Researcher: The target is a ferrous iron transporter FeoA-like domain-containing protein from Bacillota.

Target sequence: MVQPWNLAALGEGESGYVISVSTHPALKHRLEDLGLIPGTRVTCMARSPAGDPCAYLIRGALIALRQADAREIALRPAQEWRG

Starting nanobody, numbered sequentially along the chain: EVQLVESGGGLVQPGGSLTLSCAASGSTFDIFTMAWYRQAPGKKRELVAGILVGGKRFYMDSVKGRFTISRDNAKNSVYLQMNSLRAEDTAVYYCAAILFSDLTNLYWGQGTLVTVSS

Backbone model:
Amino acid sequence: MVQPWNLAALGEGESGYVISVSTHPALKHRLEDLGLIPGTRVTCMARSPAGDPCAYLIRGALIALRQADAREIALRPAQEWRG
Amino acid sequence: EVQLVESGGGLVQPGGSLTLSCAASGSTFDIFTMAWYRQAPGKKRELVAGILVGGKRFYMDSVKGRFTISRDNAKNSVYLQMNSLRAEDTAVYYCAAILFSDLTNLYWGQGTLVTVSS
């Protein structure tokens, strides 16, 4: 099985599909309310040059996350996994 | 906590220009990612542009090259310069403030109406 990517691994303009959200419960609940659930496509819209925060688009909703929290969101890359 | 007030909306002719402003009060403005959204009649609210804490800007394809987002942290304000306006840009425009890694407090303004019409 390929090691899951996480949201922090997306570069600008890249997308992935959510496998799981393992952030602390309050954040997890809010993300799920925005539609960040397994199977949902998420796109990195911008990355801060200093590292934090990064902006992500989830079903039309823009969120900003610290990389520490983004690492807790497992993704499968949208790009070809053979590559 | 932050309160957001949009201004600068109005009636403008196709091809015209308009500058929207969003003034923030309350919490530390400079830790928010700021964005503009819009909602046309009968449509879902959609992202238009955003600007990160450090000033990195991004745009949806429908407005790229025509709109410019900017921020002035000293004035707790974010701006949307809209050029080459089209009828499809008609919408209520909303300013949004996004607090990173703690989404319990996503903030919206009341909106400002932009009408592009002859």

Modeller: Every structure and every effect on binding here comes from computation, not experiment.

Researcher: The first step is S101T+L106I, both in the binder's CDR3. What happens?

Modeller: Predicted binding is essentially unchanged. Binder S101 hydrogen-bonds to target D69, whereas threonine only grazes target R66 and D69. Position 106 trades a faint contact with target R30 for one with L62. The starting design remains the reference, the best design so far, on which each step is built.

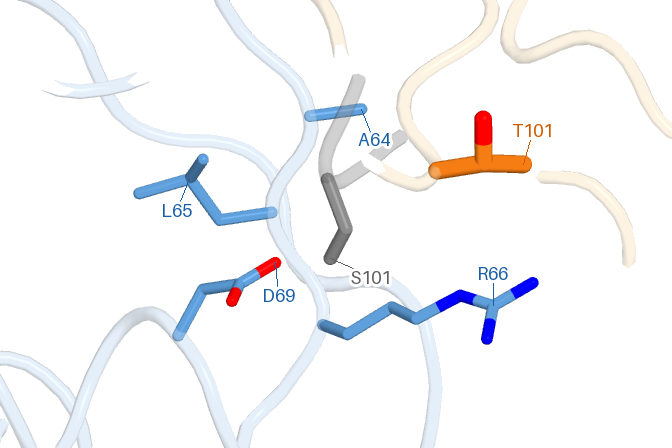
S101T beside target A64, L65, R66 and D69, with the old side chain gray, the new one orange and the target blue. Dashes in these pictures mark polar contacts in a single prediction; only those that persist from model to model count as bonds in the text.

Researcher: What about F58Y+S101A, in CDR2 and CDR3?

Modeller: That pair is expected to hurt and is dropped. Binder F58 lies against a nonpolar patch of target M45, A46, A55 and L62. Tyrosine adds a hydroxyl there, while alanine at 101 lacks the hydroxyl for bonding to target D69. Either could matter, but the variant cannot be placed reliably on the target.

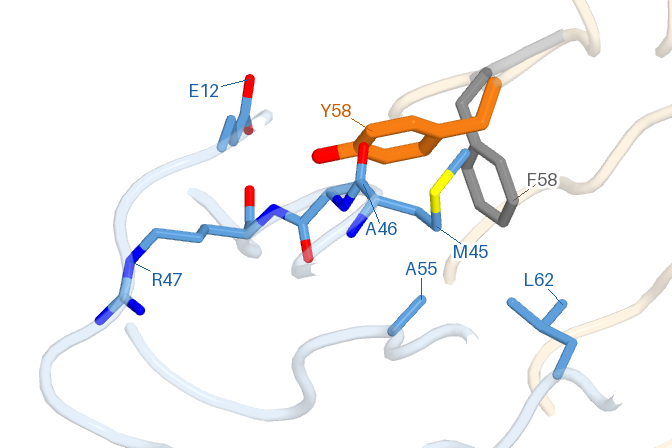
F58Y laid onto the reference pose, with target E12, M45, A46, A55 and L62.

Researcher: And T33P+F100V, in CDR1 and CDR3?

Modeller: It is predicted to bind about as well, so the reference stands. The contacts do shift. Binder F100 rests on target P53, A64 and R66, whereas valine meets L34, I63 and L65 and forms a backbone hydrogen bond with A64. Binder P33 and L99 settle against target P53 and A64, while binder V53 loses target P53. The gains and losses may cancel.

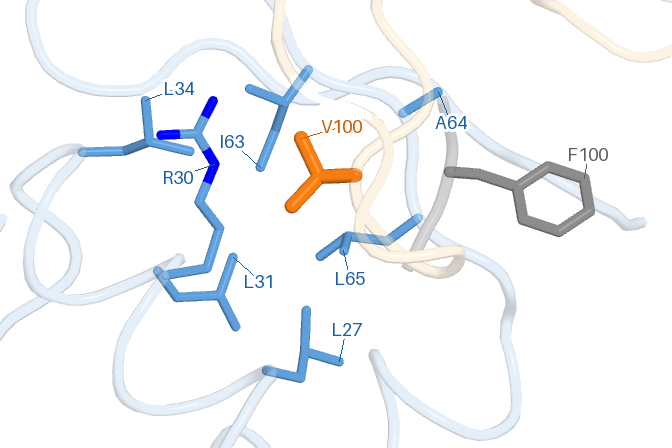
F100V with the old binder laid onto the new pose, near target L34, I63, A64 and L65.

Researcher: What does F100R do alone?

Modeller: It makes no appreciable predicted difference and is not kept. Arginine still lies against target P53, though it brings a positive charge near target R66, and binder V53 again loses its contact. The aromatic ring at 100 seems dispensable.

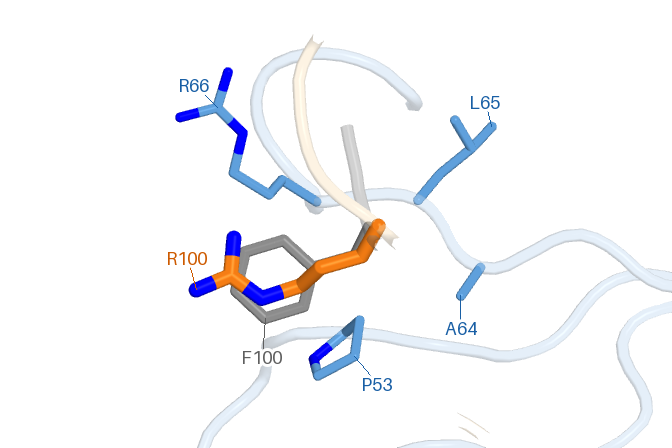
F100R beside target P53, A64, L65 and R66.

Researcher: How does A35K+F58W fare, in CDR1 and CDR2?

Modeller: It is expected to be a weaker binder and is set aside. Binder A35 just reaches target L62, which also belongs to the patch under binder F58. Both replacements add bulk there, and lysine adds charge. Crowding is plausible, but no dependable pose emerges to show it.

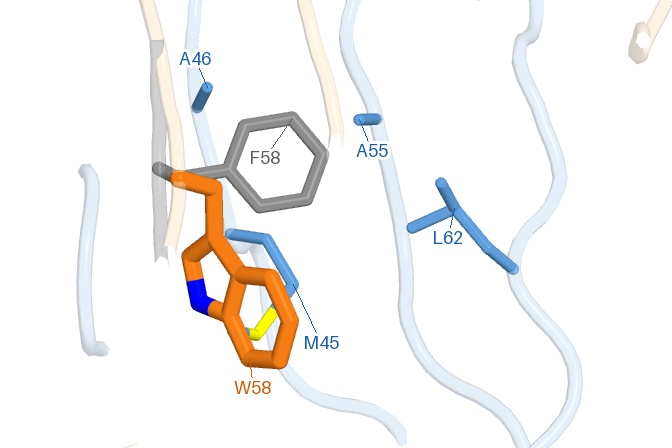
F58W laid onto the reference pose, with target M45, A46, A55 and L62.

Researcher: What about F100S+T104L, both in CDR3?

Modeller: This is a predicted gain, and it becomes the reference. Binder T104 only brushes target R30, but leucine nestles against L27, R30 and L31 on a target helix and I63 on a strand. Serine at 100 keeps contact with target P53 and A64. Covering that largely nonpolar surface with leucine may contribute, though the two replacements are not tested separately.

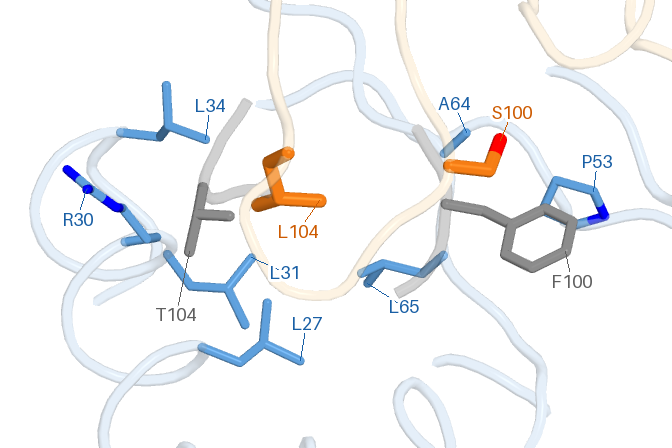
F100S+T104L with target L27, R30, L31, P53 and A64.

Researcher: From that reference, what does I98W+D102T do in CDR3?

Modeller: Predicted binding is sharply reduced, so neither is carried forward. Binder I98 sits against target I63, while binder D102 has no steady partner. Tryptophan may be too large for the space, but the variant's placement is uncertain, and losing the aspartate could also affect the loop.

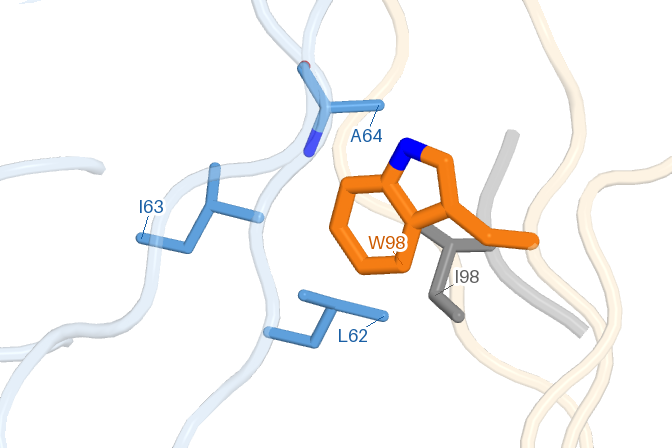
I98W beside target L62, I63 and A64.

Researcher: And F58Y by itself?

Modeller: That is a large predicted loss, and F58 stays. The variant has no trustworthy pose, although it differs by just a hydroxyl. A likely reading is that the patch of target M45, A46, A55 and L62 has little room beyond a phenyl ring and offers a buried polar group little in return.

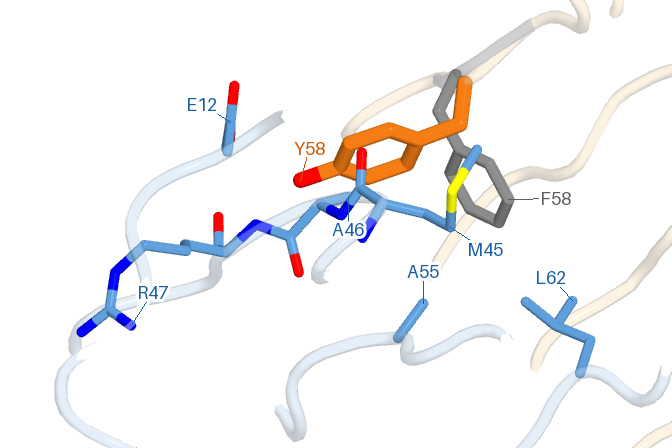
F58Y laid onto the reference pose, near target M45, A46, R47, A55 and L62.

Researcher: What comes of G54R+S100W, in CDR2 and CDR3?

Modeller: The variant is predicted to bind worse and is discarded. Unlike glycine, binder R54 reaches target P49 and forms a salt bridge with target D52. Tryptophan at 100 keeps target P53 and exchanges A64 for R66, while binder L52 loses target A55. These mixed changes do not clearly explain the result.

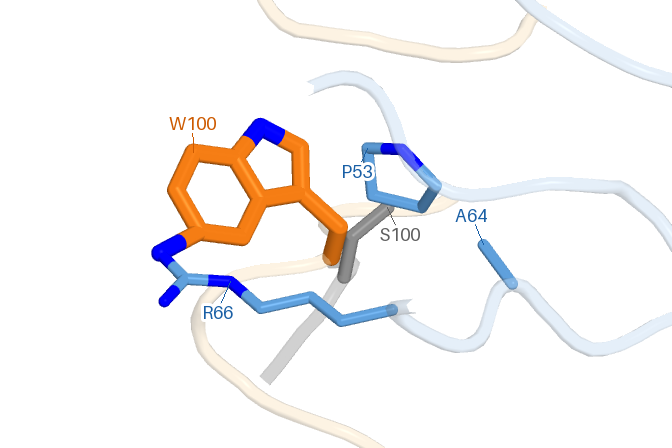
S100W beside target P53, A64 and R66.

Researcher: How about L52F+L104Q, in the same two loops?

Modeller: It is expected to hurt badly, leaving the reference as it is. Binder L52 fits against target A46, R47, S48 and A55, and binder L104 covers target L27, R30, L31 and I63. Phenylalanine is bulkier and glutamine more polar, but without a reliable pose or separate variants, neither can take the blame.

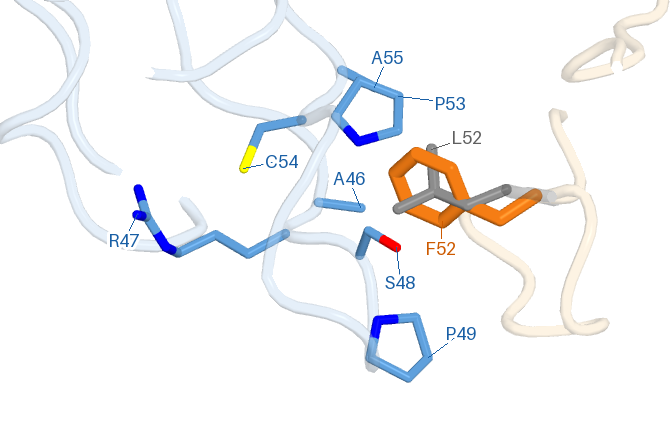
L52F among target A46, R47, S48, P49 and A55.

Researcher: What does V53P do in CDR2?

Modeller: Predicted binding is greatly improved, making this the new reference. Binder V53 has no steady contact by this stage, whereas the new proline lies against the target's own P53. Binder L52 gives up target A55. Proline restricts the backbone, so it may hold the loop in a suitable shape as well as supplying a nonpolar contact.

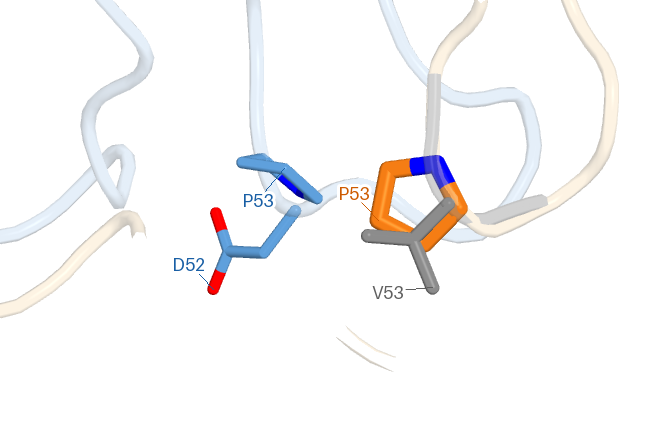
Binder V53P beside target D52 and P53.

Researcher: And F58L+L106Q, in CDR2 and CDR3?

Modeller: The pair is expected to help, and both join the reference. Leucine at 58 retains target M45, A46 and L62 while letting go of A55. Binder L106 has no stable contact, and glutamine lightly touches target R30 and L62. A smaller nonpolar residue may suit the patch under 58, and a polar one the edge at 106, but their shares are unknown.

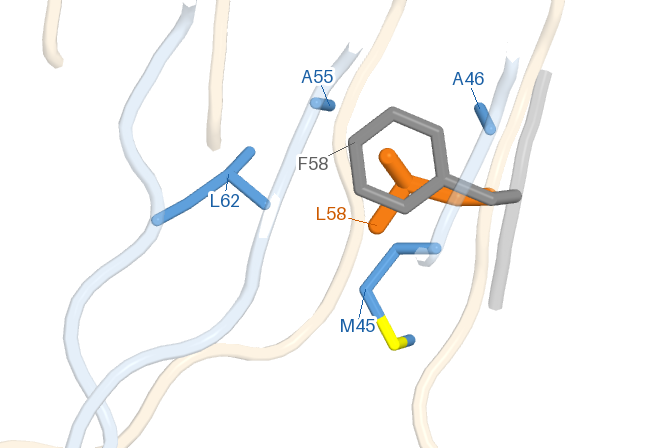
F58L with target M45, A46, A55 and L62.

Researcher: What is the effect of F32Y+S100Y, in CDR1 and CDR3?

Modeller: Predicted binding stays level, so neither is adopted. Binder position 32 has no steady contact either way. Tyrosine at 100 adds target R66 to P53 and A64, but binder S101 loses its hydrogen bonds to target D69 and the backbones of A64 and R66. The extra packing may just offset those bonds.

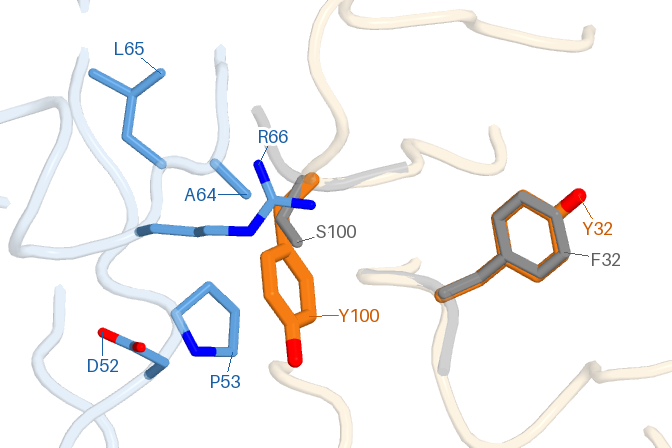
F32Y+S100Y with target D52, P53, A64, L65 and R66.

Researcher: What about T33I+P53I, in the binder's CDR1 and CDR2?

Modeller: This brings a predicted loss, and the reference holds. Position 33 remains marginal, and isoleucine at 53 loses target P53, as does binder S100. Binder L52 loses target R47, and binder S101 its backbone bond to target A64. New contacts from binder I98, N105 and Q106 apparently fail to compensate. That fits a role for the proline's shape, though T33I may contribute.

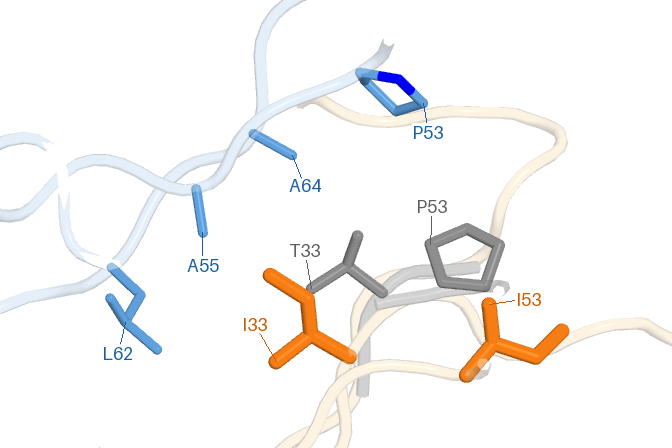
Binder T33I+P53I with target P53, A55, L62 and A64.

Researcher: How does Q106E fare in CDR3?

Modeller: It is predicted to be about neutral, and Q106 is retained. Glutamine skims target R30 and L62, while glutamate skims L34 and forms no salt bridge with R30. The position seems too peripheral for the charge to count.

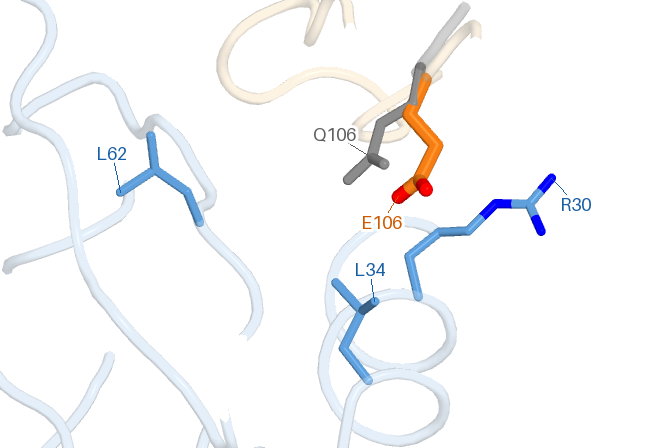
Q106E beside target R30, L34 and L62.

Researcher: And S100P+L104N, also in CDR3?

Modeller: Little change in binding is expected, so the reference stays. Proline at 100 keeps target P53, and its backbone hydrogen-bonds to target R66. Asparagine at 104 gives up target L27, L31 and I63 but hydrogen-bonds to R30, which binder L103 now also contacts. Polar contacts may therefore stand in for the leucine's packing, at least in this pairing.

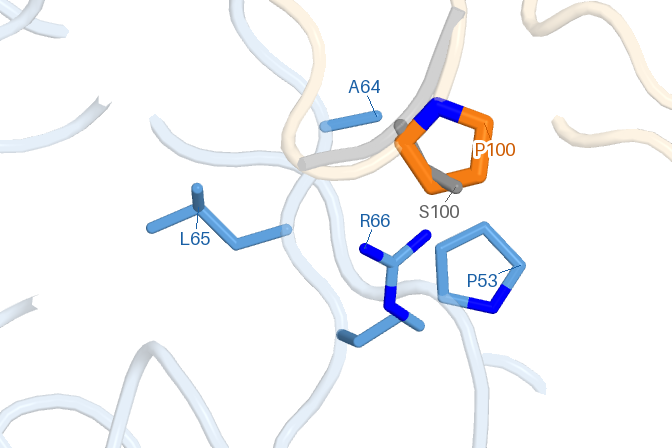
S100P beside target P53, A64, L65 and R66.

Researcher: What does K56R do in CDR2?

Modeller: Predicted binding is much the same, and K56 stays. Both positively charged side chains form a salt bridge with target E12, which probably explains the tie. Binder I98 also picks up target I63, without evident benefit.

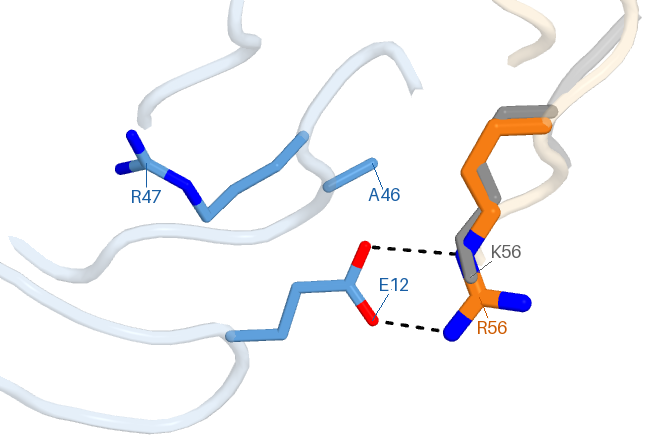
K56R beside target E12, A46 and R47.

Researcher: Which design is best overall?

Modeller: The one carrying V53P+F58L+F100S+T104L+L106Q, which is expected to be a much stronger binder than the starting nanobody and has a confidently modelled interface.

Its sequence is: EVQLVESGGGLVQPGGSLTLSCAASGSTFDIFTMAWYRQAPGKKRELVAGILPGGKRLYMDSVKGRFTISRDNAKNSVYLQMNSLRAEDTAVYYCAAILSSDLLNQYWGQGTLVTVSS

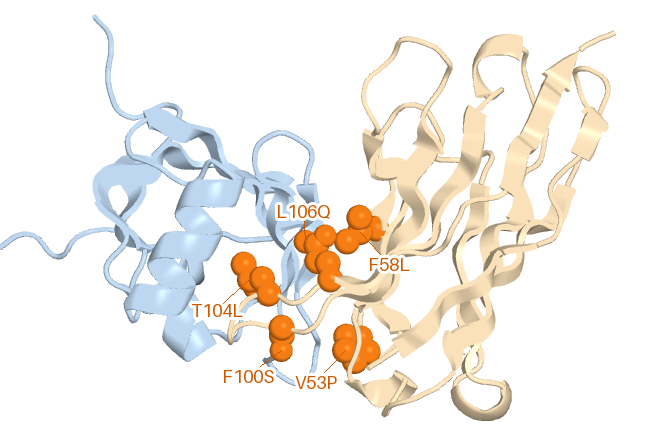
The whole final complex, with the target pale blue, the binder pale orange and side chains that differ from the start as orange spheres.

Researcher: What does this target want from a binder?

Modeller: The predictions favor compact nonpolar side chains against its strands. Binder L58 covers target M45, A46 and L62, and binder L52 lies along target A46, R47 and S48. From the framework, L47 and M60 meet target L62 and L57, and Y37 hydrogen-bonds to the backbone of target L62. Proline at binder 53, against target P53, is the one replacement with a large predicted gain on its own.

In CDR3, the favored design sets L104 against target L27, R30, L31 and I63, although asparagine paired with P100 does about as well. Position 100 tolerates varied side chains, and 106 accepts glutamine or glutamate. Binder S101 hydrogen-bonds to target A64, R66 and D69, a positive residue at binder 56 pairs with target E12, and binder D102 pairs with target R66.

The predictions argue most clearly against tyrosine at binder 58. Tryptophan at 58, 98 or 100, phenylalanine at 52, lysine at 35 and isoleucine at 53 also deserve caution, though each appears only alongside another replacement.